Nanobody edits against a Nocardia Cro/C1-type HTH DNA-binding domain-containing protein

The nanobody covered a patch of helices and adjoining loops, where charged and nonpolar side chains lay side by side. The target was a Cro/C1-type HTH DNA-binding domain-containing protein from Nocardia, or possibly one domain of it. All structures and binding outcomes here were computed rather than measured.

Target sequence: MVLRMDHLDEMVAKRVQHVLAKRGVALNDLVKHTGMPAAVLRRRLAAQGSFTLCELARIAAFAGCRTAELIPQTGRR

Starting nanobody: QVQLVESGGGLVQPGGSLRLSCVASGFTVSSSAMNWFRQAPGKEREFVAGVLAGSDITYYADSVKGRFTVSRDDAKNTVYLQMNSLKPEDTGVYYCKRERFRSGPGLWGQGTQVTVSS

Folding the sequences together gives this model.
């Protein structure tokens, strides 16, 4: 039950990268749609700072998936 | 019309290096996320490395991080996979894949064989 914040940032970043790649989302289009500057997106994707829930929701909406798909599962499977 | 062709595979000793090429025609590689997958005999295809559409952001499977480098040459419309410090477990057929927006049908190349063996 120990929360590992920096490990969570890495897991989220990896899942976001996977979803963006799998759904063919271009970074420039994501910048336009979400309003996140490219530099901020690059830092988030490098696990240098946490995505906010609003950021994840906007990314998911543009990618055509559910926000829950961007949130790591808790060690199951 | 739209096509991906991989090349550069071969037989190499453990610790060796290979550079794979994926030449695209019918579309501009920078406009799509371009991924490398591999498939060992009797196993499912697994993700290896890729580059995100419209950027130079690259990402790697944990098993290859630090050993493999993906890059893109837009002038040649080509994606590369530089594979260093190769291990026998890297053996398999390597495929280049173009990802389509919102999971439209992707496009696979035919693959190139990589064998790491003494």
């Amino acid at each position: 039950m120990v929360l590992r914040m920096d490990h969570l940032d890495e897991m989220v970043a990896k899942r976001v990268q996977h979803v963006l790649a799998k759904r063919g989302v271009a970074l420039n289009d994501l910048v336009k749609h979400t309003g996140m500057p490219a530099a901020v997106l690059r830092r988030r994707l490098a696990a240098q700072g946490s995505f906010t829930l609003c950021e994840l929701a906007r990314i998911a909406a543009f990618a055509g998936c559910r926000t829950a798909e961007l949130i790591p599962q808790t060690g199951r499977r | 019309q739209v096509q991906l062709v991989e090349s550069g595979g071969g037989l190499v000793q453990p610790g060796g290096s290979l550079r794979l090429s994926c030449v695209a025609s019918g579309f501009t590689v920078s406009s799509s996320a371009m991924n490398w997958f591999r498939q060992a005999p009797g196993k499912e295809r697994e993700f290896v490395a890729g580059v995100l559409a419209g950027s130079d952001i690259t990402y790697y499977a944990d098993s290859v991080k630090g050993r493999f480098t993906v890059s893109r040459d837009d002038a040649k419309n080509t994606v590369y996979l530089q594979m260093n410090s190769l291990k026998p477990e890297d053996t398999g057929v390597y495929y280049c894949k173009r990802e389509r927006f919102r999971s439209g049908p992707g496009l696979w190349g035919q693959g190139t064989q990589v064998t790491v063996s003494s």

Numbering runs sequentially along each chain, not by an antibody scheme. Each variant was made from and compared with the best design so far, called the template. All edits were in the binder.

1. A53L+S103G. In CDR2, A53 lay against target A26 and made a backbone-to-backbone hydrogen bond with target L27. In CDR3, S103 grazed target K22 and R23. The pair was predicted to be advantageous and became the template. L53 kept the alanine's contacts, and G103 brushed only R23. Binder N35 gained a hydrogen bond to the backbone of target A21, Y59 reached target H18, and A33 shifted from target A21 to G24. The binder may have seated better, though neither edit could be credited alone.

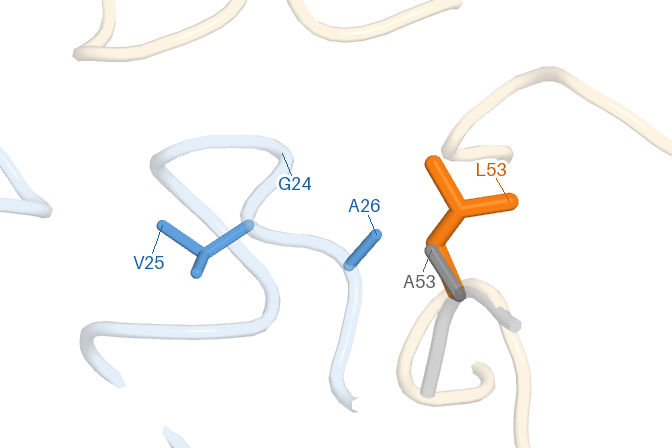
A53L beside target G24, V25 and A26, with the old side chain gray, the new one orange and target residues blue. In every panel, a dashed line is a polar contact in that particular model; the text counts only contacts that most of the models share.

2. N35D+L53N. N35, in CDR1, held the hydrogen bond to target A21, and L53 rested on target A26. The variant underperformed badly in silico, with no reliable placement on the target. Aspartate cannot normally donate a hydrogen bond to a backbone carbonyl, and asparagine offers less nonpolar surface than leucine, so either edit could have been responsible.

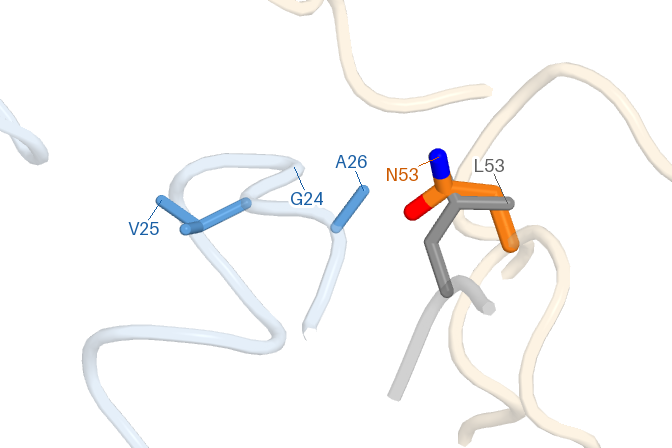
L53N near target G24, V25 and A26, with the variant laid onto the earlier design's pose.

3. F101W+G103E. In CDR3, F101 leaned on target F62, while G103 skimmed target R23. Together the edits were predicted to be severely damaging, and the binding mode became uncertain. A larger ring and an added acidic side chain may each have crowded the loop.

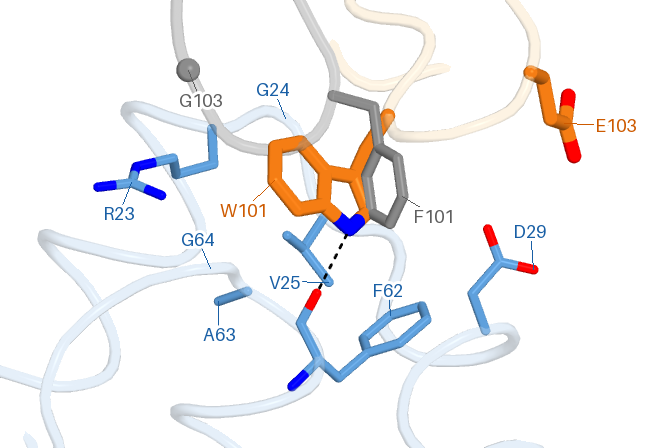
F101W+G103E among target R23, V25, F62 and A63.

4. R102Y+G103W. R102 hydrogen-bonded through its backbone to target R23, bonded to the backbone of target F62, and lay across target A63 and G64. G103 had only its faint contact with R23. This variant fell far below the template in silico and had no dependable docking. Adjacent aromatic rings may have disrupted the loop's hydrogen bonding.

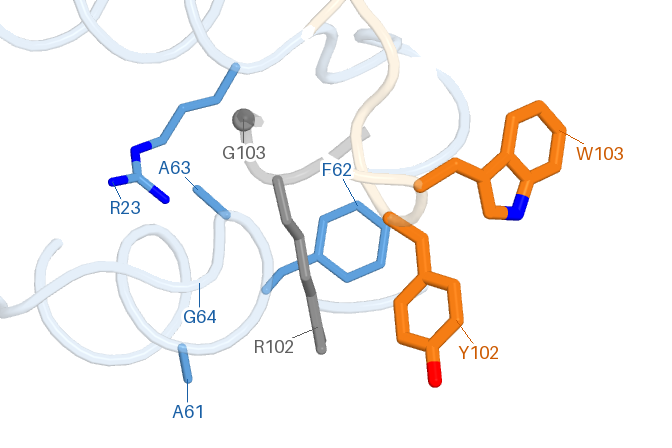
R102Y+G103W near target R23, F62, A63 and G64, overlaid on the earlier design's pose.

5. N35F+R100E. N35 bonded to the backbone of target A21, and R100 in CDR3 lightly touched target R23 and G24. The predicted damage was large, and no convincing complex emerged. Phenylalanine could not supply the hydrogen bond, but the charge reversal at 100 might also have mattered.

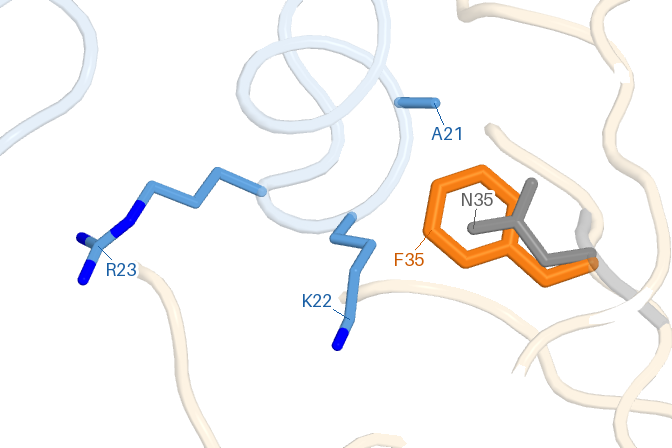
N35F beside target A21, K22 and R23, superposed on the earlier design's pose.

6. R102Y. This time only R102 changed, the residue spanning target R23 and F62 to G64. The variant heavily underperformed in silico and could not be placed reliably, so tyrosine was enough to cause a loss without W103. Arginine probably suited this spot because the target helix ended there, exposing carbonyls that favor a positive hydrogen-bond donor.

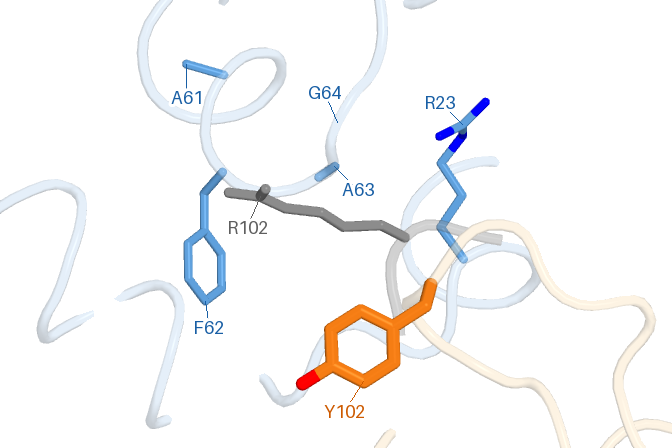
R102Y near target R23 and A61 to G64, shown on the earlier design's pose.

7. F101S. The edit replaced the ring that met target F62 with a small polar group. It was predicted to be highly damaging, leaving the complex ill-defined. Serine presumably left that nonpolar patch uncovered.

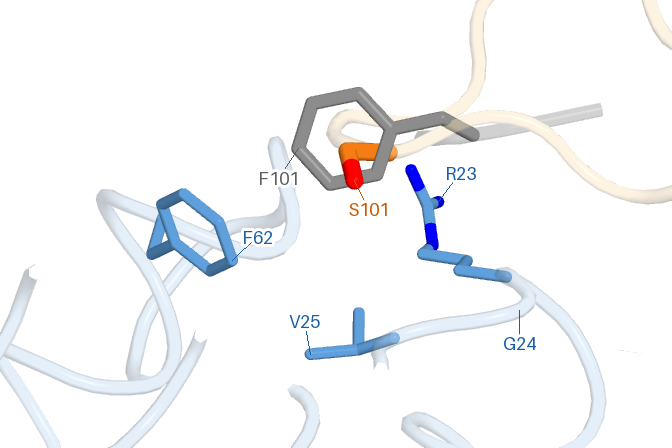
F101S with target R23, G24, V25 and F62.

8. L52I. In CDR2, L52 sat against target L20 and A21. The variant outperformed the template by a wide margin in silico and replaced it. I52 kept those contacts and added target Q17, while framework F47 gained contact with target K22. The two side chains are isomers, so the benefit likely came from shape, with the earlier branch fitting the helix face better.

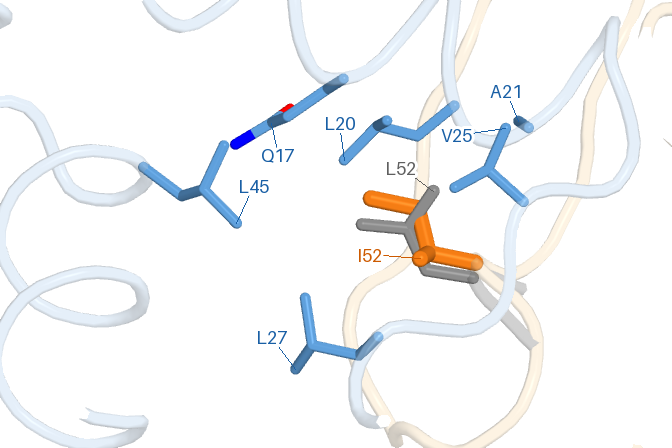
L52I among target Q17, L20, A21 and L27.

9. N35M. The amide that bonded to target A21 gave way to a flexible, nonpolar chain. A large loss was predicted, and the binder found no well-supported position. As a lone edit, this pointed to N35 itself, probably through its hydrogen bond.

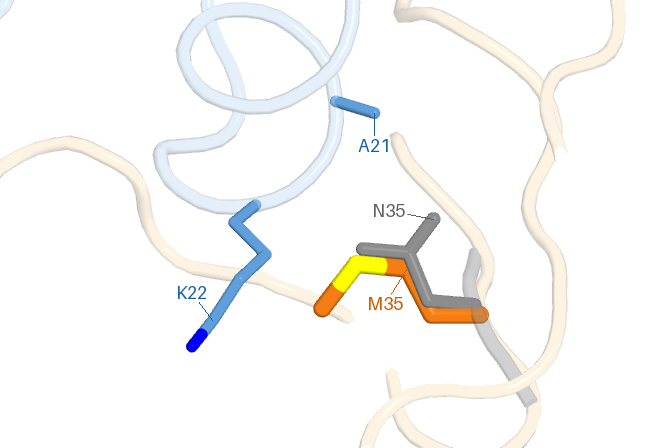
N35M beside target A21 and K22, laid onto the earlier design's pose.

10. L53I+Y59R. L53 contacted target A26 and the backbone of L27, and Y59 in CDR2 lay along target K14, Q17 and H18. In silico the pair underperformed severely, without a trustworthy binding mode. Arginine could have been repelled by K14, or branching at 53 could have disturbed the backbone bond.

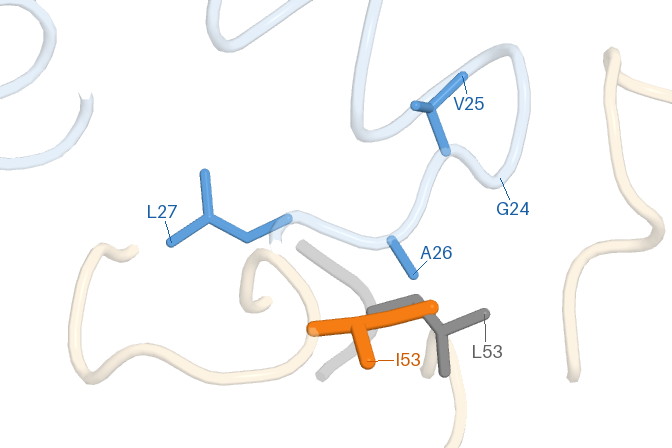
L53I next to target G24, V25, A26 and L27.

11. R102T. A short, branched residue replaced the arginine that bonded to target R23 and F62. This was predicted to be very damaging, and the docking was unresolved. Threonine and tyrosine differ greatly in size, yet both fared poorly, suggesting that arginine's reach and charge mattered.

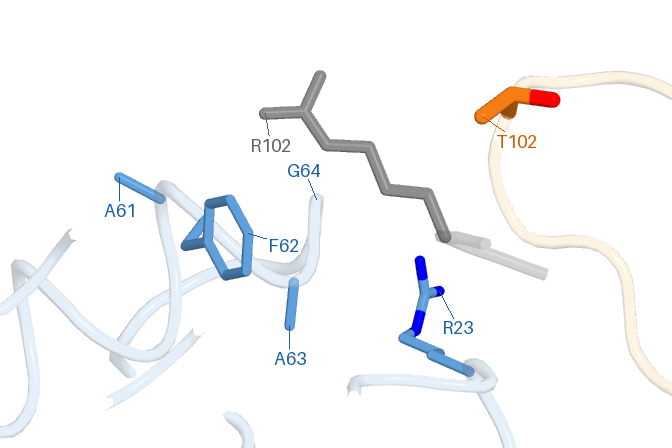
R102T near target R23 and A61 to G64, overlaid on the earlier design's pose.

12. N35L. Leucine, close to asparagine in size and shape, took over the position bonded to target A21. The variant ranked far below the template in silico, with no credible complex. Similar bulk was apparently no substitute for the polar amide.

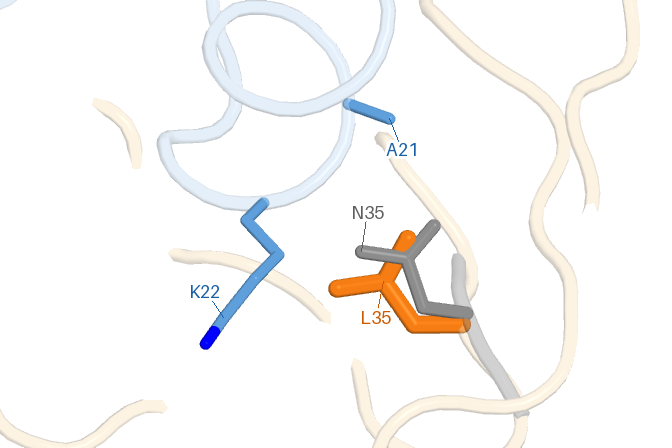
N35L beside target A21 and K22, superposed on the earlier design's pose.

13. I57Y+R100K. I57 in CDR2 grazed target Q17, L27, R42 and L45, and R100 brushed target R23 and G24. The combination was predicted to be strongly damaging, and its placement was uncertain. Such light contacts did not explain the loss, although tyrosine may have lacked room.

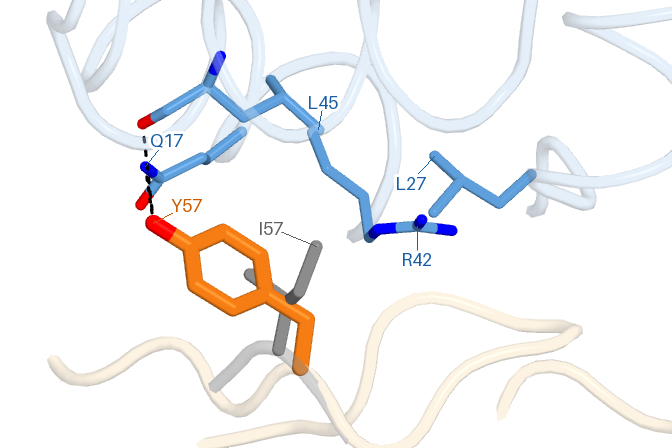
I57Y among target Q17, L27, R42 and L45.

14. G54D+D56R. In CDR2, G54 skirted target L27 and R42, and D56 formed a salt bridge with R42. The variant greatly underperformed in silico and gave no reliable structure for the complex. R56 would have set like charges together, while losing the glycine may have strained the turn.

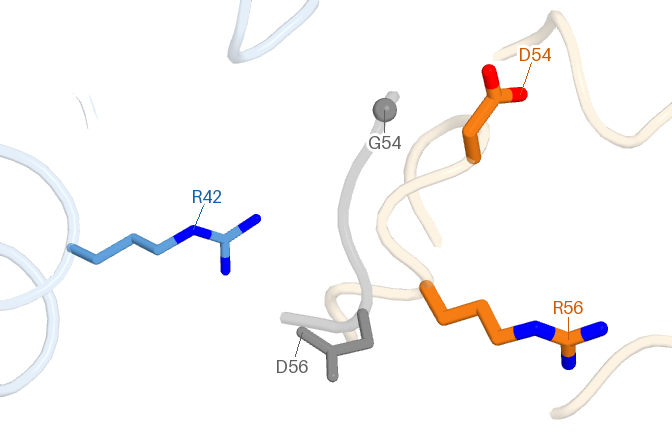
G54D+D56R near target R42, shown on the earlier design's pose.

15. E99I. E99, in CDR3, lay against target K22. The edit was predicted to be damaging, though more moderately than the preceding losses. I99 touched K22 and R23, and F101 reached target A63. However, framework F37 and F47 lost K22, and R102 lost its backbone-to-backbone bond with R23. The added nonpolar contact seemingly came at the cost of the surrounding fit, and it removed an acid from beside a lysine.

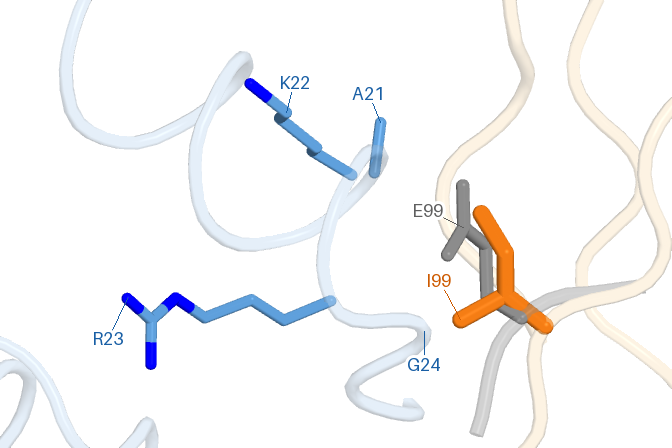
E99I beside target A21, K22, R23 and G24.

16. G103D. G103 made only glancing contact with target K22 and R23. The variant underperformed by a large margin in silico. D103 formed a salt bridge with R23, but a hydrogen bond from the R102 backbone to R23 disappeared. The acid may have drawn R23 away from a more useful interaction, or the loop may have needed flexibility here.

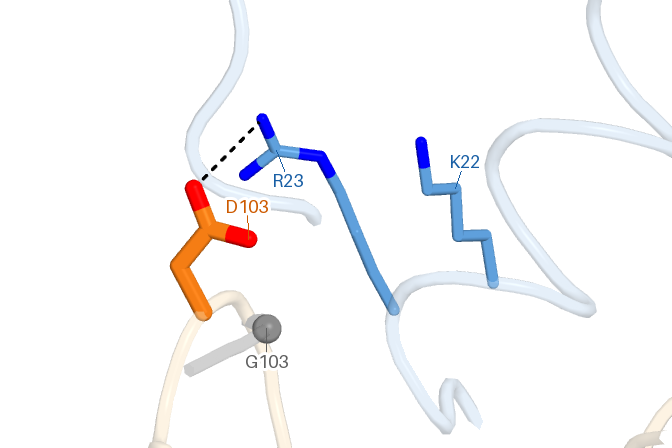
G103D next to target K22 and R23.

17. N35R+S55T. N35 bonded to target A21, and S55 in CDR2 touched target L27. The predicted effect was severely damaging. T55 kept its contact, while R35 pressed against A21 and K22 without the hydrogen bond. Binder F37 lost K22, and F47 lost both H18 and K22. The long arginine plausibly displaced the framework, though it was not tested alone.

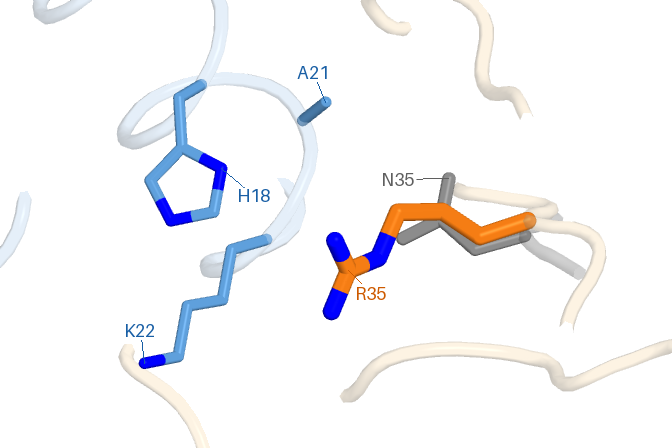
N35R with target H18, A21 and K22.

18. Y59I. Y59 stretched along target K14, Q17 and H18. The variant outperformed the template in silico and was carried forward. I59 retained Q17 and H18 but no longer reached K14. Binder I52 gained target L27, while F37 lost target K22. A more compact side chain may have let CDR2 settle more closely.

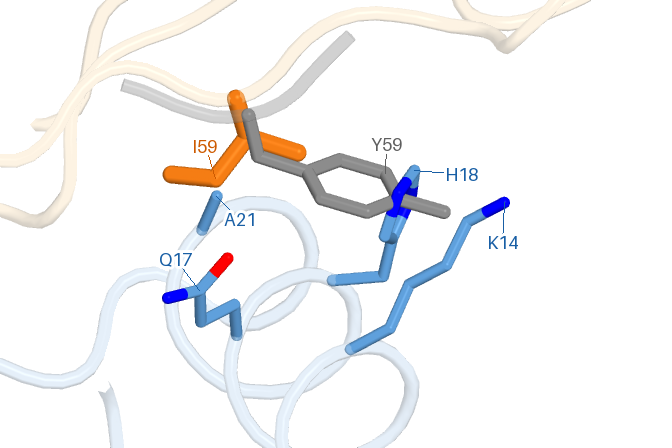
Y59I along target K14, Q17, H18 and A21.

The best design overall carried L52I+A53L+Y59I+S103G. It far outperformed the starting nanobody in silico, and its interface was predicted with confidence.

Final nanobody: QVQLVESGGGLVQPGGSLRLSCVASGFTVSSSAMNWFRQAPGKEREFVAGVILGSDITIYADSVKGRFTVSRDDAKNTVYLQMNSLKPEDTGVYYCKRERFRGGPGLWGQGTQVTVSS

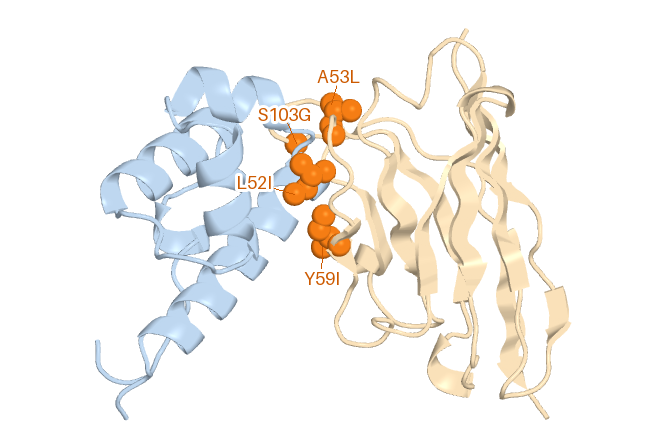
The whole final complex, with the target pale blue, the binder pale orange and side chains that differ from the start as orange spheres.

Against this target, the predictions favored branched nonpolar side chains in CDR2: isoleucine at 52 over target Q17, L20 and L27, and at 59 over Q17 and H18. Leucine at 53 lay on target A26 and kept the backbone bond to L27, although its benefit was never separated from that of G103.

They also favored keeping the binder's polar anchors: N35 for the backbone of target A21, and R102 for R23 and the backbone of A61 and F62. Phenylalanine suited 101, against target V25 and F62, and glutamate suited 99, beside K22. In the final model, framework F47 covered target H18 and K22, while binder D56 and D62 paired with target R42 and K14, though these positions were never edited alone.

The predictions argued against replacing N35 or R102, putting serine at 101 or isoleucine at 99, and adding an acid at 103, even one that formed a salt bridge. New contacts were a poor trade when they cost existing hydrogen bonds.